# A minibinder on a PPC domain, swap by swap

Our starting design is an 84-residue minibinder that lays two helices against its target, a PPC domain-containing protein from an uncultured Oscillibacter species.

Starting design: SRREHIFNTVAQRVDYAMELIRELKRKIDESLKKNGGGKVDRETEKHMMTARLTLKYFKKDFPDSYKLLGEKPELRKLKELLFN

Target: MRSFAANEYGKIIVVHLGKGDLLLENIQKALEEHQVKNAILTSAIGSLRKLSMHIIMDTGDNATNKFVTVDNAFELNSMQGLVLNGTPHFHMVCSAPGNELYSGHVEPGCEVQYLMEISLVEVKDMNLTRRKDEFGIDYIDTL

Predicted starting complex, target first:
Amino acid sequence: MRSFAANEYGKIIVVHLGKGDLLLENIQKALEEHQVKNAILTSAIGSLRKLSMHIIMDTGDNATNKFVTVDNAFELNSMQGLVLNGTPHFHMVCSAPGNELYSGHVEPGCEVQYLMEISLVEVKDMNLTRRKDEFGIDYIDTL
Amino acid sequence: SRREHIFNTVAQRVDYAMELIRELKRKIDESLKKNGGGKVDRETEKHMMTARLTLKYFKKDFPDSYKLLGEKPELRKLKELLFN
């Protein structure tokens, strides 16, 4: 178990994406423009026309991953996670027509259909990053 | 359309990322050739943005593999284009 505390938050970043904008790529760009390296994703809602994500397929020490890209109509119902050392790690839940749900780890390549509204809160006095363990799994550590 | 890639090793994750990068390189090269080395179209710009972020995360996840990728002549010019 690892835990870390910060006493202070900074900027609130609001990001509006329009039709055809990339999701994760533009969140990354907004973080860089506002010089934010550590943040909490507080809200994201909108729609996608391209979905890109991965999921775990087993519980082995060397996890099998399935990477999925889908062109369809999606509602983005939730997205959450942390930005540490400038790198987002987000999971999302989307719904497609026919009551099909898609949920997993957000990858580059998601593309907005109508709009996306996103908010993040900067965390100050936090010097964290992600490192790989012996199995290639991320864990949080101090810089 | 729907595409799925299933893998269970670091090497397979590297191979998937390389496949995406080569596909994007092909699209970028075609656009530049069509425009006489000028502007790329908006869809190609999006592929470049996706490639930049994929490579950024690849470098963080697999720094040794990323170093070797920089030695490949076929991808060297693409990296210069993406990160200039």
């Amino acid at each position: 178990m690892r835990s870390f505390a910060a006493n202070e938050y900074g900027k609130i970043i609001v990001v509006h994406l329009g039709k055809g904008d990339l999701l994760l790529e533009n969140i990354q760009k907004a973080l860089e423009e506002h010089q934010v390296k550590n943040a909490i994703l507080t809200s994201a809602i909108g729609s996608l026309r391209k979905l890109s994500m991965h999921i775990i397929m087993d519980t082995g020490d060397n996890a099998t991953n399935k990477f999925v890209t889908v062109d369809n109509a999606f509602e983005l119902n939730s997205m959450q996670g942390l930005v540490l050392n400038g790198t987002p790690h987000f999971h999302m839940v989307c719904s497609a027509p026919g009551n099909e749900l898609y949920s997993g780890h957000v990858e580059p390549g998601c593309e907005v259909q109508y709009l996306m509204e996103i908010s993040l809160v900067e965390v100050k006095d936090m010097n964290l990053t992600r490192r790989k363990d012996e199995f290639g799994i991320d864990y949080i550590d101090t810089l | 359309s729907r595409r799925e890639h299933i893998f269970n090793t670091v090497a397979q994750r590297v191979d998937y990322a390389m496949e995406l990068i080569r596909e994007l390189k092909r699209k970028i090269d075609e656009s530049l050739k069509k425009n006489g080395g000028g502007k790329v179209d908006r869809e190609t710009e999006k592929h470049m943005m996706t490639a930049r972020l994929t490579l950024k995360y690849f470098k963080k996840d697999f720094p040794d593999s990323y170093k070797l990728l920089g030695e490949k002549p076929e991808l060297r010019k693409l990296k210069e284009l993406l990160f200039n």

The binder's opening residues, leading into helix 1, form backbone hydrogen bonds along the target from Asn65 to Asp71. Helix 2 crosses a hydrophobic patch made of target Leu22, Leu24 and Pro108, with charged residues around its rim.

Every structure and outcome here comes from computation, and none from experiment. Each step makes several swaps in the current lead, the best binder so far, so we can seldom hold one swap responsible.

## Helix 2 and the opening residues

Step 1 is T50S+L53S+D61N. Binder Thr50 hydrogen-bonds to target Glu25, Leu53 rests on target Leu24, Glu25, Gln28 and Pro108, and Asp61 pairs with target Lys132. In predicted binding, is this an improvement or a regression?

Result: A regression. The binder shifts, Ser50 moves to target Leu22, and Ser53 only grazes Glu25. Asn61 hydrogen-bonds to target Gln28 and Thr87, which probably cannot repay the lost packing and salt bridge.

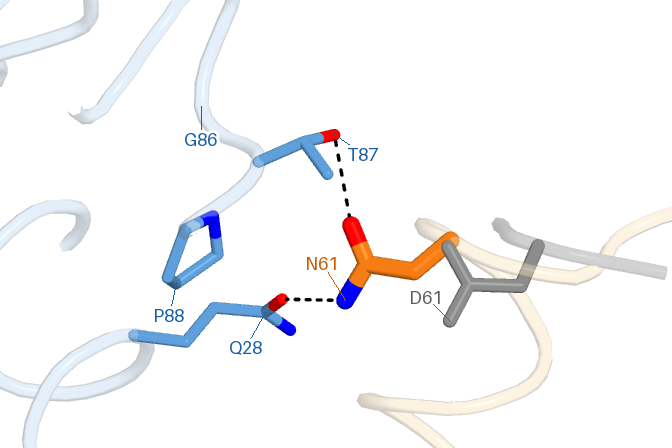
D61N, with the old binder laid onto the new pose, shows the old side chain in gray, the new in orange and target Gln28, Gly86, Thr87 and Pro88 in blue. Here and below, any dashes link polar atoms that lie close in one sampled model; the discussion ignores those that don't recur across predictions.

Step 2 is R3Y+F7Y+K46D. Binder Arg3 and Phe7 make backbone bonds to target Thr69 and Asn65. Lys46 bonds to the backbone of target Gly20 and pairs with Glu111. Does this improve predicted binding, or is it a liability?

Result: It's a liability. Tyr3 keeps its backbone bond, while Tyr7 loses its own. Asp46 turns to target Lys29, plausibly because an acid suits neither of the lysine's polar partners.

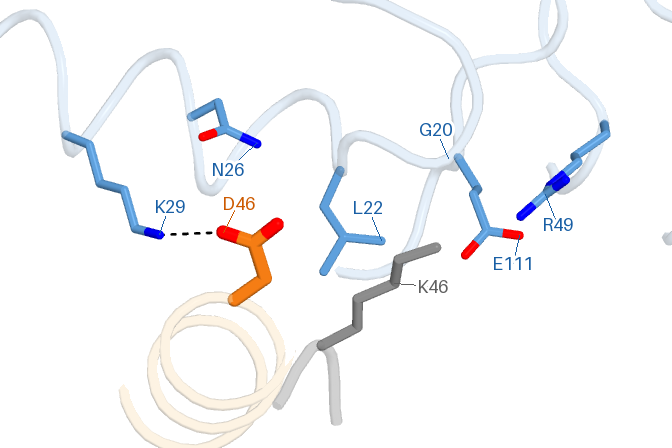
K46D is shown with target Gly20, Leu22, Lys29 and Glu111.

In step 3, binder Ser1 starts out bonded to target Asp71, with Ile6 against target Lys66 and Phe7 against Phe67. What's the predicted binding outcome of S1G+I6E+F7M?

Result: No meaningful shift. The backbone bonds survive, Glu6 lies against target Thr64 and Lys66, and Met7 covers Phe67. This stretch seems to rely mainly on its backbone. We keep the starting design.

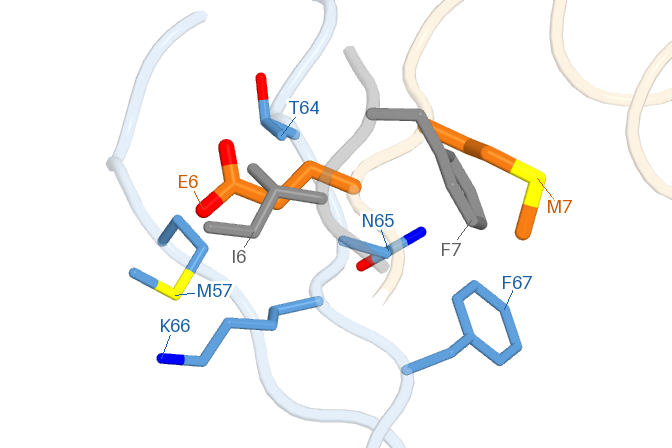
F7M and I6E appear beside target Thr64, Asn65, Lys66 and Phe67.

## The patch around target Leu22, Leu24 and Pro108

Step 4 is R2M+L53F+D61E. Binder Arg2 touches target Val70 and bonds to Tyr102, Leu53 occupies the hydrophobic patch, and Asp61 pairs with target Lys132. Good or bad for predicted binding?

Result: Bad. Met2 trades its hydrogen bond for packing, Glu61 keeps the salt bridge, and Phe53 meets the same partners as leucine. However, binder Thr50 and Tyr57 lose contacts, suggesting that the ring crowds its neighbours.

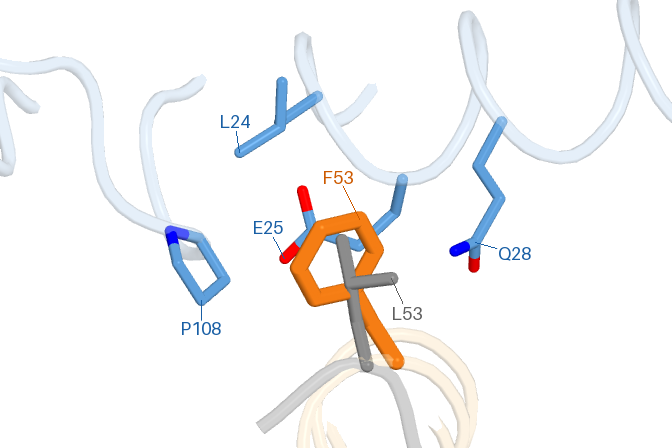
L53F is shown among target Leu24, Glu25, Gln28 and Pro108.

Step 5 is M49R+L53H+D61T. Binder Met49 lies on target Leu22 and Glu25, a turn from Leu53 on the patch, while Asp61 holds target Lys132. Is the prediction an improvement or a regression over the current lead?

Result: A large regression. The binder cannot be placed reliably, so its new contacts are unknown. Putting polar groups at two hydrophobic contacts is a likely cause.

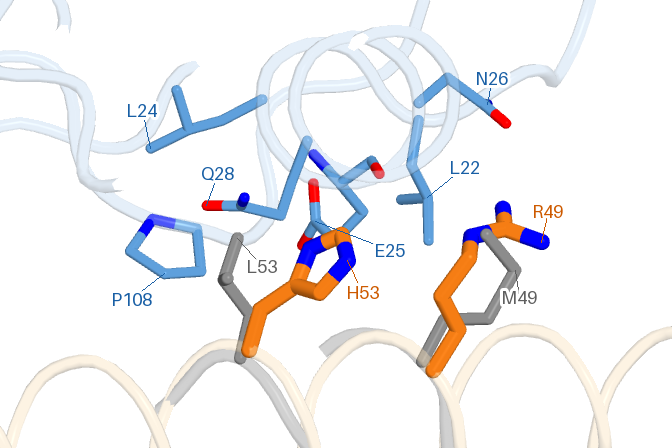
L53H and M49R, laid onto the earlier design's pose, appear with target Leu22, Leu24, Glu25 and Pro108.

Step 6 is N8D+K46R+M49H. Binder Asn8 touches target Thr64, Lys46 links target Gly20 and Glu111, and Met49 covers target Leu22. Should we expect better binding, or a liability?

Result: A serious liability, with no dependable pose predicted. Keeping a positive charge at position 46 is not enough here, though any of the three swaps could be responsible.

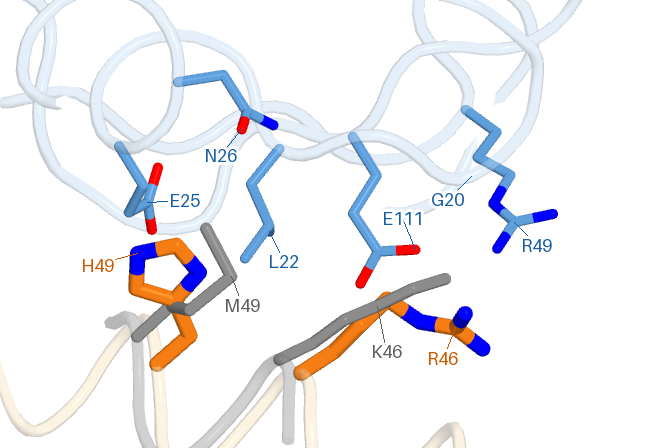
K46R and M49H are drawn with target Gly20, Leu22, Glu25 and Glu111.

Step 7 involves the salt bridges from binder Glu4 and Lys46 to target Lys66 and Glu111, along with Leu53 on the patch. What's the computed binding outcome of E4L+K46I+L53I?

Result: A large reduction, and again the placement is uncertain. Neither salt bridge can form with a hydrocarbon side chain, and isoleucine, which branches near the backbone, may fit the patch less well than leucine.

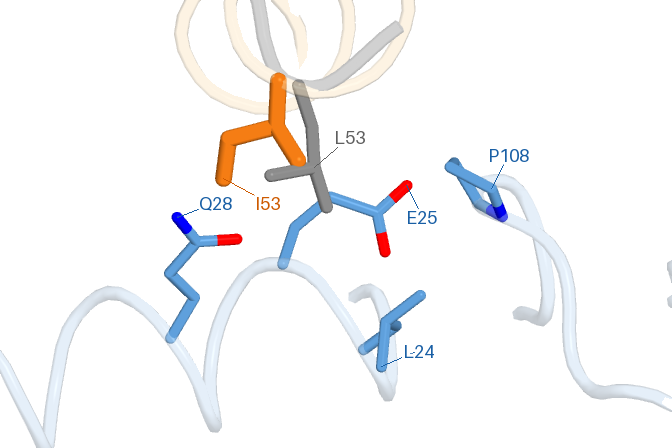
L53I appears with target Leu24, Glu25, Gln28 and Pro108.

Step 8 is S1A+L53W+Y57I. Binder Ser1 bonds to target Asp71. Tyr57 shares the patch with Leu53, touching target Leu24, Thr87 and Pro108 and bonding to Gln28. Good or bad for modelled binding?

Result: Very bad. Ala1 keeps only the backbone bond. Trp53 reaches target Pro88 but leaves Glu25, and Ile57 retains just Pro108. Extra bulk at one position apparently cannot replace the ring lost at the other.

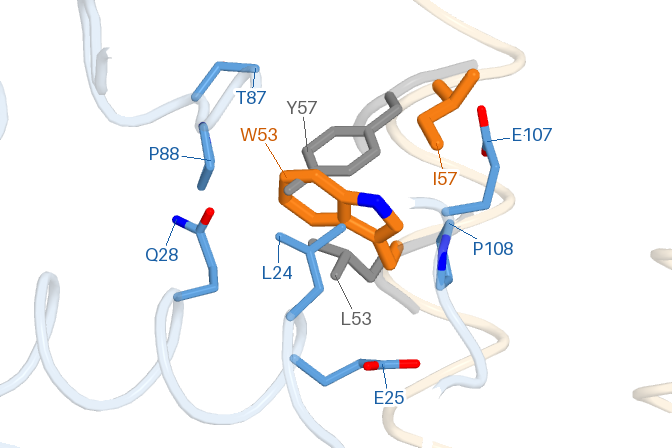
L53W and Y57I are shown with target Leu24, Gln28, Thr87, Pro88 and Pro108.

## The margins of the interface

In step 9, binder Val10, Leu20 and His47 have no lasting contact with the target. In predicted binding, is V10I+L20K+H47D an improvement or a regression?

Result: An improvement, and this becomes the current lead. The new residues make no stable contact either, and a few contacts elsewhere disappear, so the interface does not explain the gain. An effect on the binder's own fold or charge is possible.

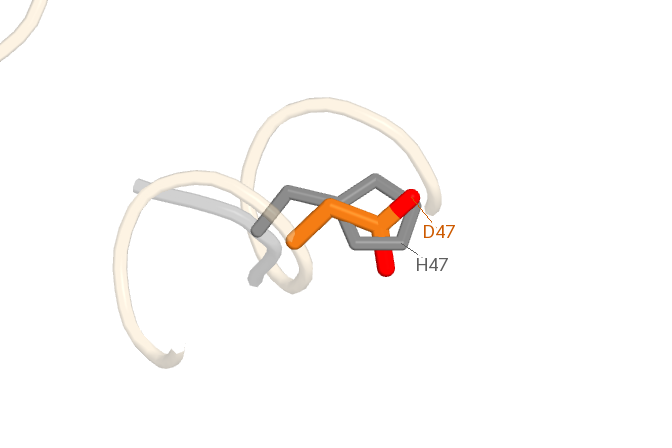
H47D is shown with no target residue near enough to draw.

Step 10 builds on that lead, where binder Thr9, Arg13 and Lys25 also lack regular target partners. Does T9S+R13D+K25I improve predicted binding, or is it a liability?

Result: It's a liability. Ser9 touches target Asn62 and Asp13 bonds to target Asn65, while Ile25 stays uninvolved. The binder shifts and gives up contacts with target Val70 and Asp71, perhaps losing more than it gains.

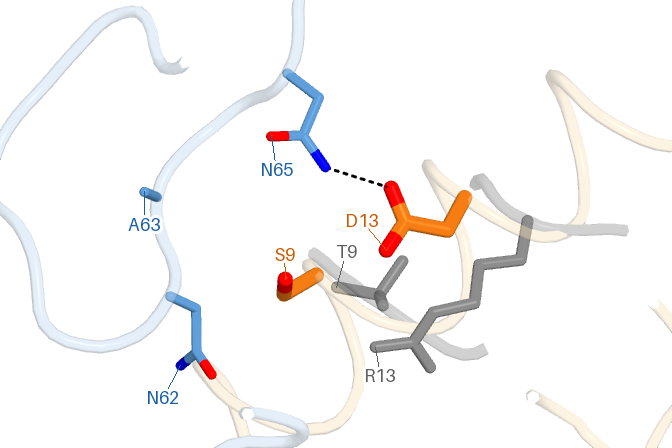
T9S and R13D, with the old binder laid onto the new pose, appear beside target Asn62, Ala63 and Asn65.

In step 11, binder His5 has a backbone bond to target Phe67, Ala17 has no settled partner, and Lys56 now only brushes target Gln28. What's the expected binding outcome of H5Q+A17Y+K56R?

Result: No meaningful shift, so the current lead stays. Gln5 keeps the backbone bond, Tyr17 finds no partner, and Arg56 pairs with target Glu32. A salt bridge at the rim may add little when water competes for both charges.

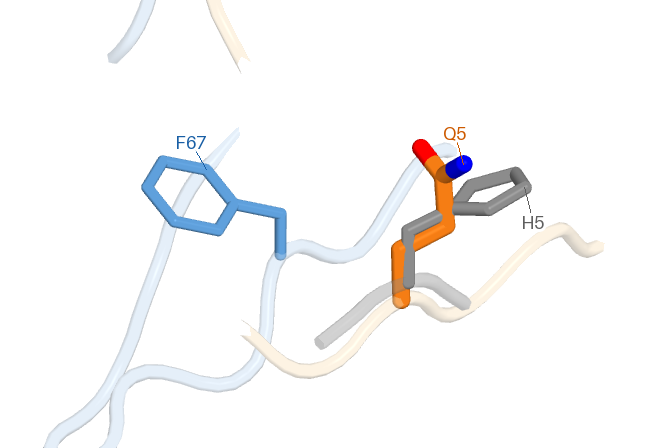
H5Q is shown beside target Phe67.

## Along target Lys66 to Asp71

Step 12 is S1N+R2Y+E4Q. Binder Ser1 and Arg2 hydrogen-bond to target Asp71 and Tyr102, and Glu4 pairs with target Lys66. Good or bad for predicted binding?

Result: Neither good nor bad, and the swaps are dropped. Asn1 keeps the backbone bond, Tyr2 lies on target Val68 and Val70, and Gln4 hydrogen-bonds to Lys66. These look like roughly even trades.

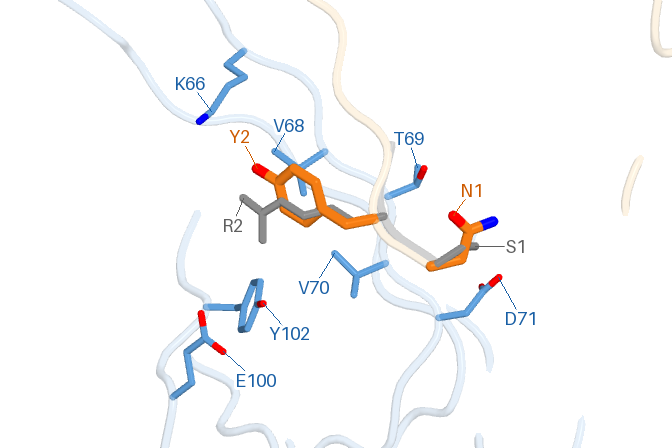
R2Y and S1N appear with target Val68, Val70, Asp71 and Tyr102.

Step 13 is H5Q+K34R+R42K. Binder His5 bonds to the backbone of target Phe67, Lys34 has no regular contact, and Arg42 skims target Asp21. In computed binding, is this an improvement or a regression?

Result: Neither; it performs on par, and the current lead stands. Gln5 preserves the bond, while Arg34 and Lys42 do not engage the target. Probably too little changes to matter.

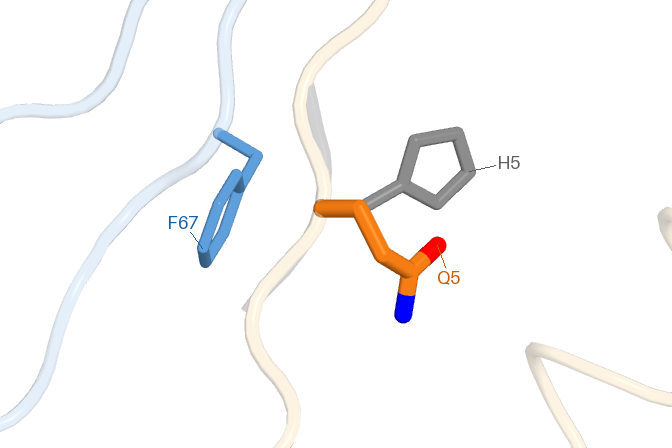
H5Q is drawn next to target Phe67.

## Both helices, from patch to rim

In step 14, binder Glu4 pairs with target Lys66, Arg42 grazes target Asp21, and Leu53 covers target Leu24, Glu25 and Pro108. What's the predicted binding outcome of E4K+R42Y+L53R?

Result: A large reduction, without a trustworthy pose. We can suspect that Lys4 repels target Lys66 and that arginine is costly to bury on the patch.

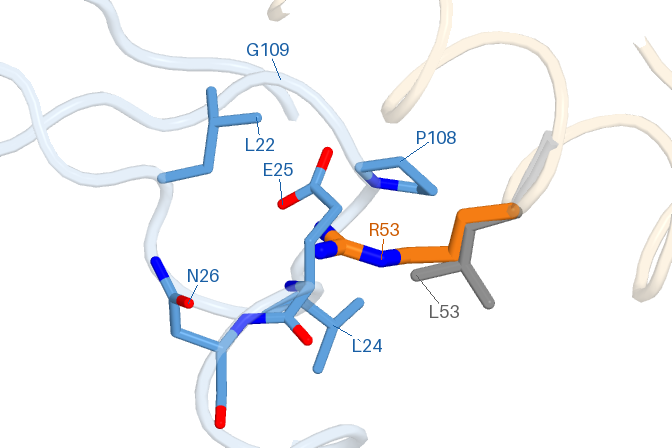
L53R, laid onto the earlier design's pose, is shown with target Leu22, Leu24, Glu25 and Pro108.

Step 15 is H5M+F7L+L53M. Binder His5 and Phe7 both meet target Phe67, through a backbone bond and packing respectively, and Leu53 sits on the patch. Good or bad for modelled binding?

Result: Very bad. Met53 stays on the patch, but the pose changes: Leu7 disengages, and Met5 moves to target Asp61, Asn62 and Phe135. Losing the hold of the opening residues on target Phe67 and Asp71, without enough in return, may be the cost.

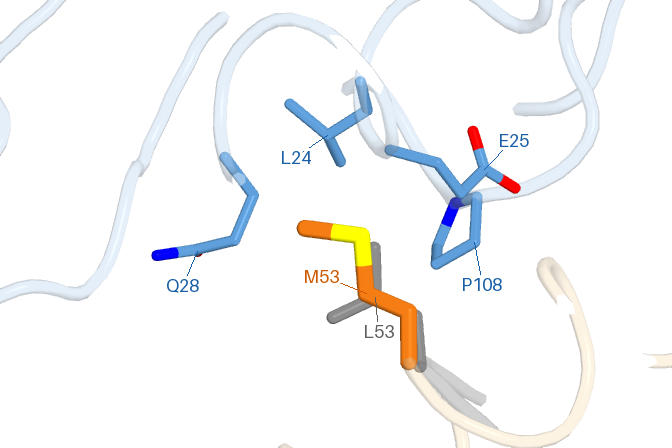
L53M appears among target Leu24, Glu25, Gln28 and Pro108.

Step 16 is R2F+K46E+L53M. Binder Arg2 touches target Val70 and Tyr102, Lys46 holds target Gly20 and Glu111, and Leu53 covers the patch. Is predicted binding improved, or does it regress?

Result: It regresses sharply. Phe2 rests on target Val68 and Val70, and Met53 extends to target Pro88. Glu46 loses the Gly20 bond and faces the like charge of Glu111, so attraction turned to repulsion is a likely contributor.

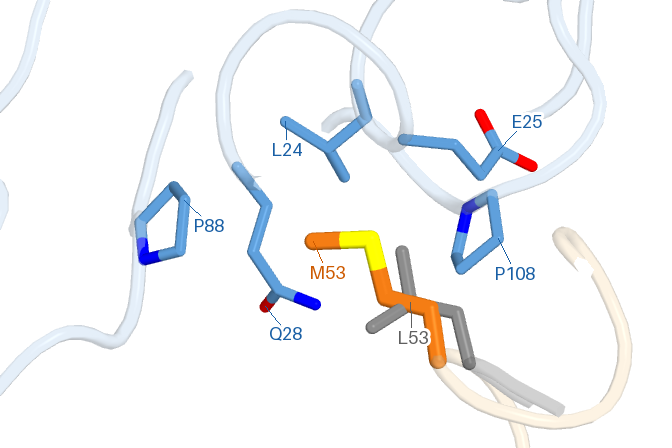
L53M is shown with target Leu24, Glu25, Gln28, Pro88 and Pro108.

In step 17, binder Arg13 and Ala17 have no stable partners, and Lys56 lightly touches target Gln28. Does R13D+A17Y+K56R improve predicted binding, or is it a liability?

Result: It improves predicted binding and becomes the current lead. Asp13 bonds to target Asn65 and lies against Phe67, Tyr17 bonds to target Glu107, and Arg56 links target Glu32 with the Gly86 backbone. The pose shifts, taking the opening residues from target Val70 and Asp71 toward target Asp61, Asn62 and Phe135.

These swaps bring no gain in steps 10 and 11, where they have other companions. They may work together, with Asp13 encouraging a new placement that Tyr17 and Arg56 then support.

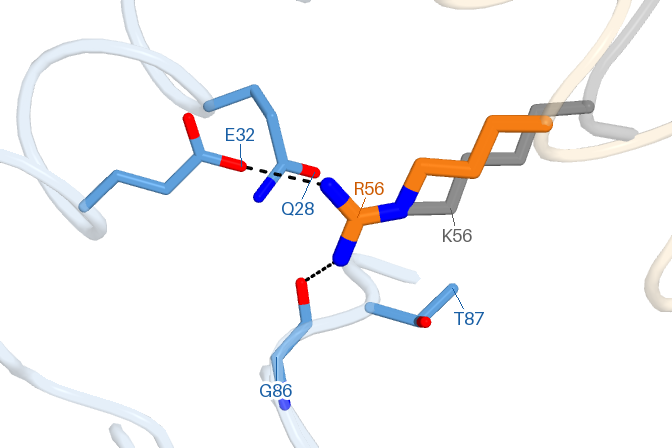
K56R is drawn with target Gln28, Glu32, Gly86 and Thr87.

In step 18, binder Gln12 brushes target Thr64 and Leu53 remains on the patch. Arg42 now bonds to the backbone of target Lys19, touches Gly20 and pairs with Asp21. What's the computed binding outcome of Q12Y+R42G+L53M?

Result: A reduction. Tyr12 reaches target Phe67 and Met53 adds target Pro88, but Gly42 keeps none of the arginine's contacts. That loss, perhaps with a helix loosened by glycine, may outweigh the added packing.

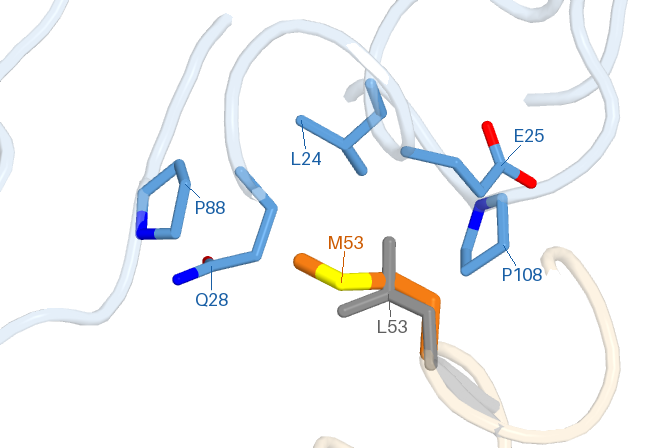
L53M appears beside target Leu24, Glu25, Gln28, Pro88 and Pro108.

## The interface as a whole

The best design comes from step 17 and carries V10I+L20K+H47D together with R13D+A17Y+K56R. Its predicted binding is far better than that of the start, and its interface is modelled with confidence.

Final design: SRREHIFNTIAQDVDYYMEKIRELKRKIDESLKKNGGGKVDRETEKDMMTARLTLRYFKKDFPDSYKLLGEKPELRKLKELLFN

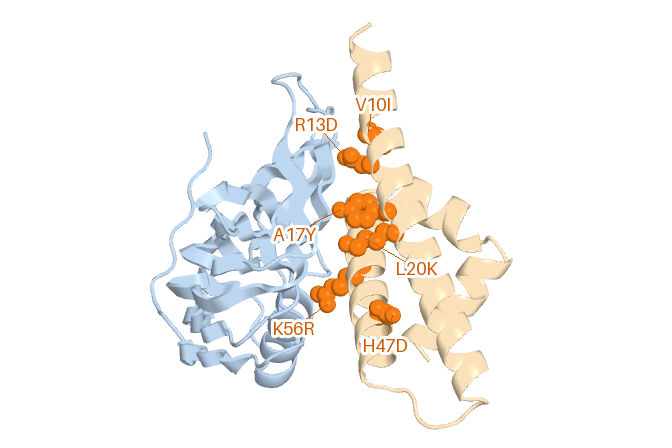
The final complex shows the target in pale blue and the binder in pale orange, with side chains that differ from the start as orange spheres.

So what does this target want? On helix 2, the predictions favor Leu53 and Tyr57 over target Leu24 and Pro108, with Met49 on target Leu22. They also favor Lys46 between target Gly20 and Glu111. Every variant that replaces Leu53 or Lys46 fares worse, even with a similar side chain, although neither is ever swapped alone.

At the rim, they favor complementary charges: binder Arg42, Arg56 and Asp61 opposite target Asp21, Glu32 and Lys132. On helix 1, they favor hydrogen-bonding side chains, with Asp13 and Tyr17 reaching target Asn65 and Glu107, a gain seen only together with Arg56. Binder Ile10, Lys20 and Asp47 are likewise favored as a set, and in the final pose Lys20 bonds to the backbone of target Pro108.

The binder's opening residues tolerate several swaps, at least in their original placement. The predictions argue against shrinking, enlarging or charging position 53, placing an acid at 46, making 49 polar, or removing the side chain at 42 once it engages the target.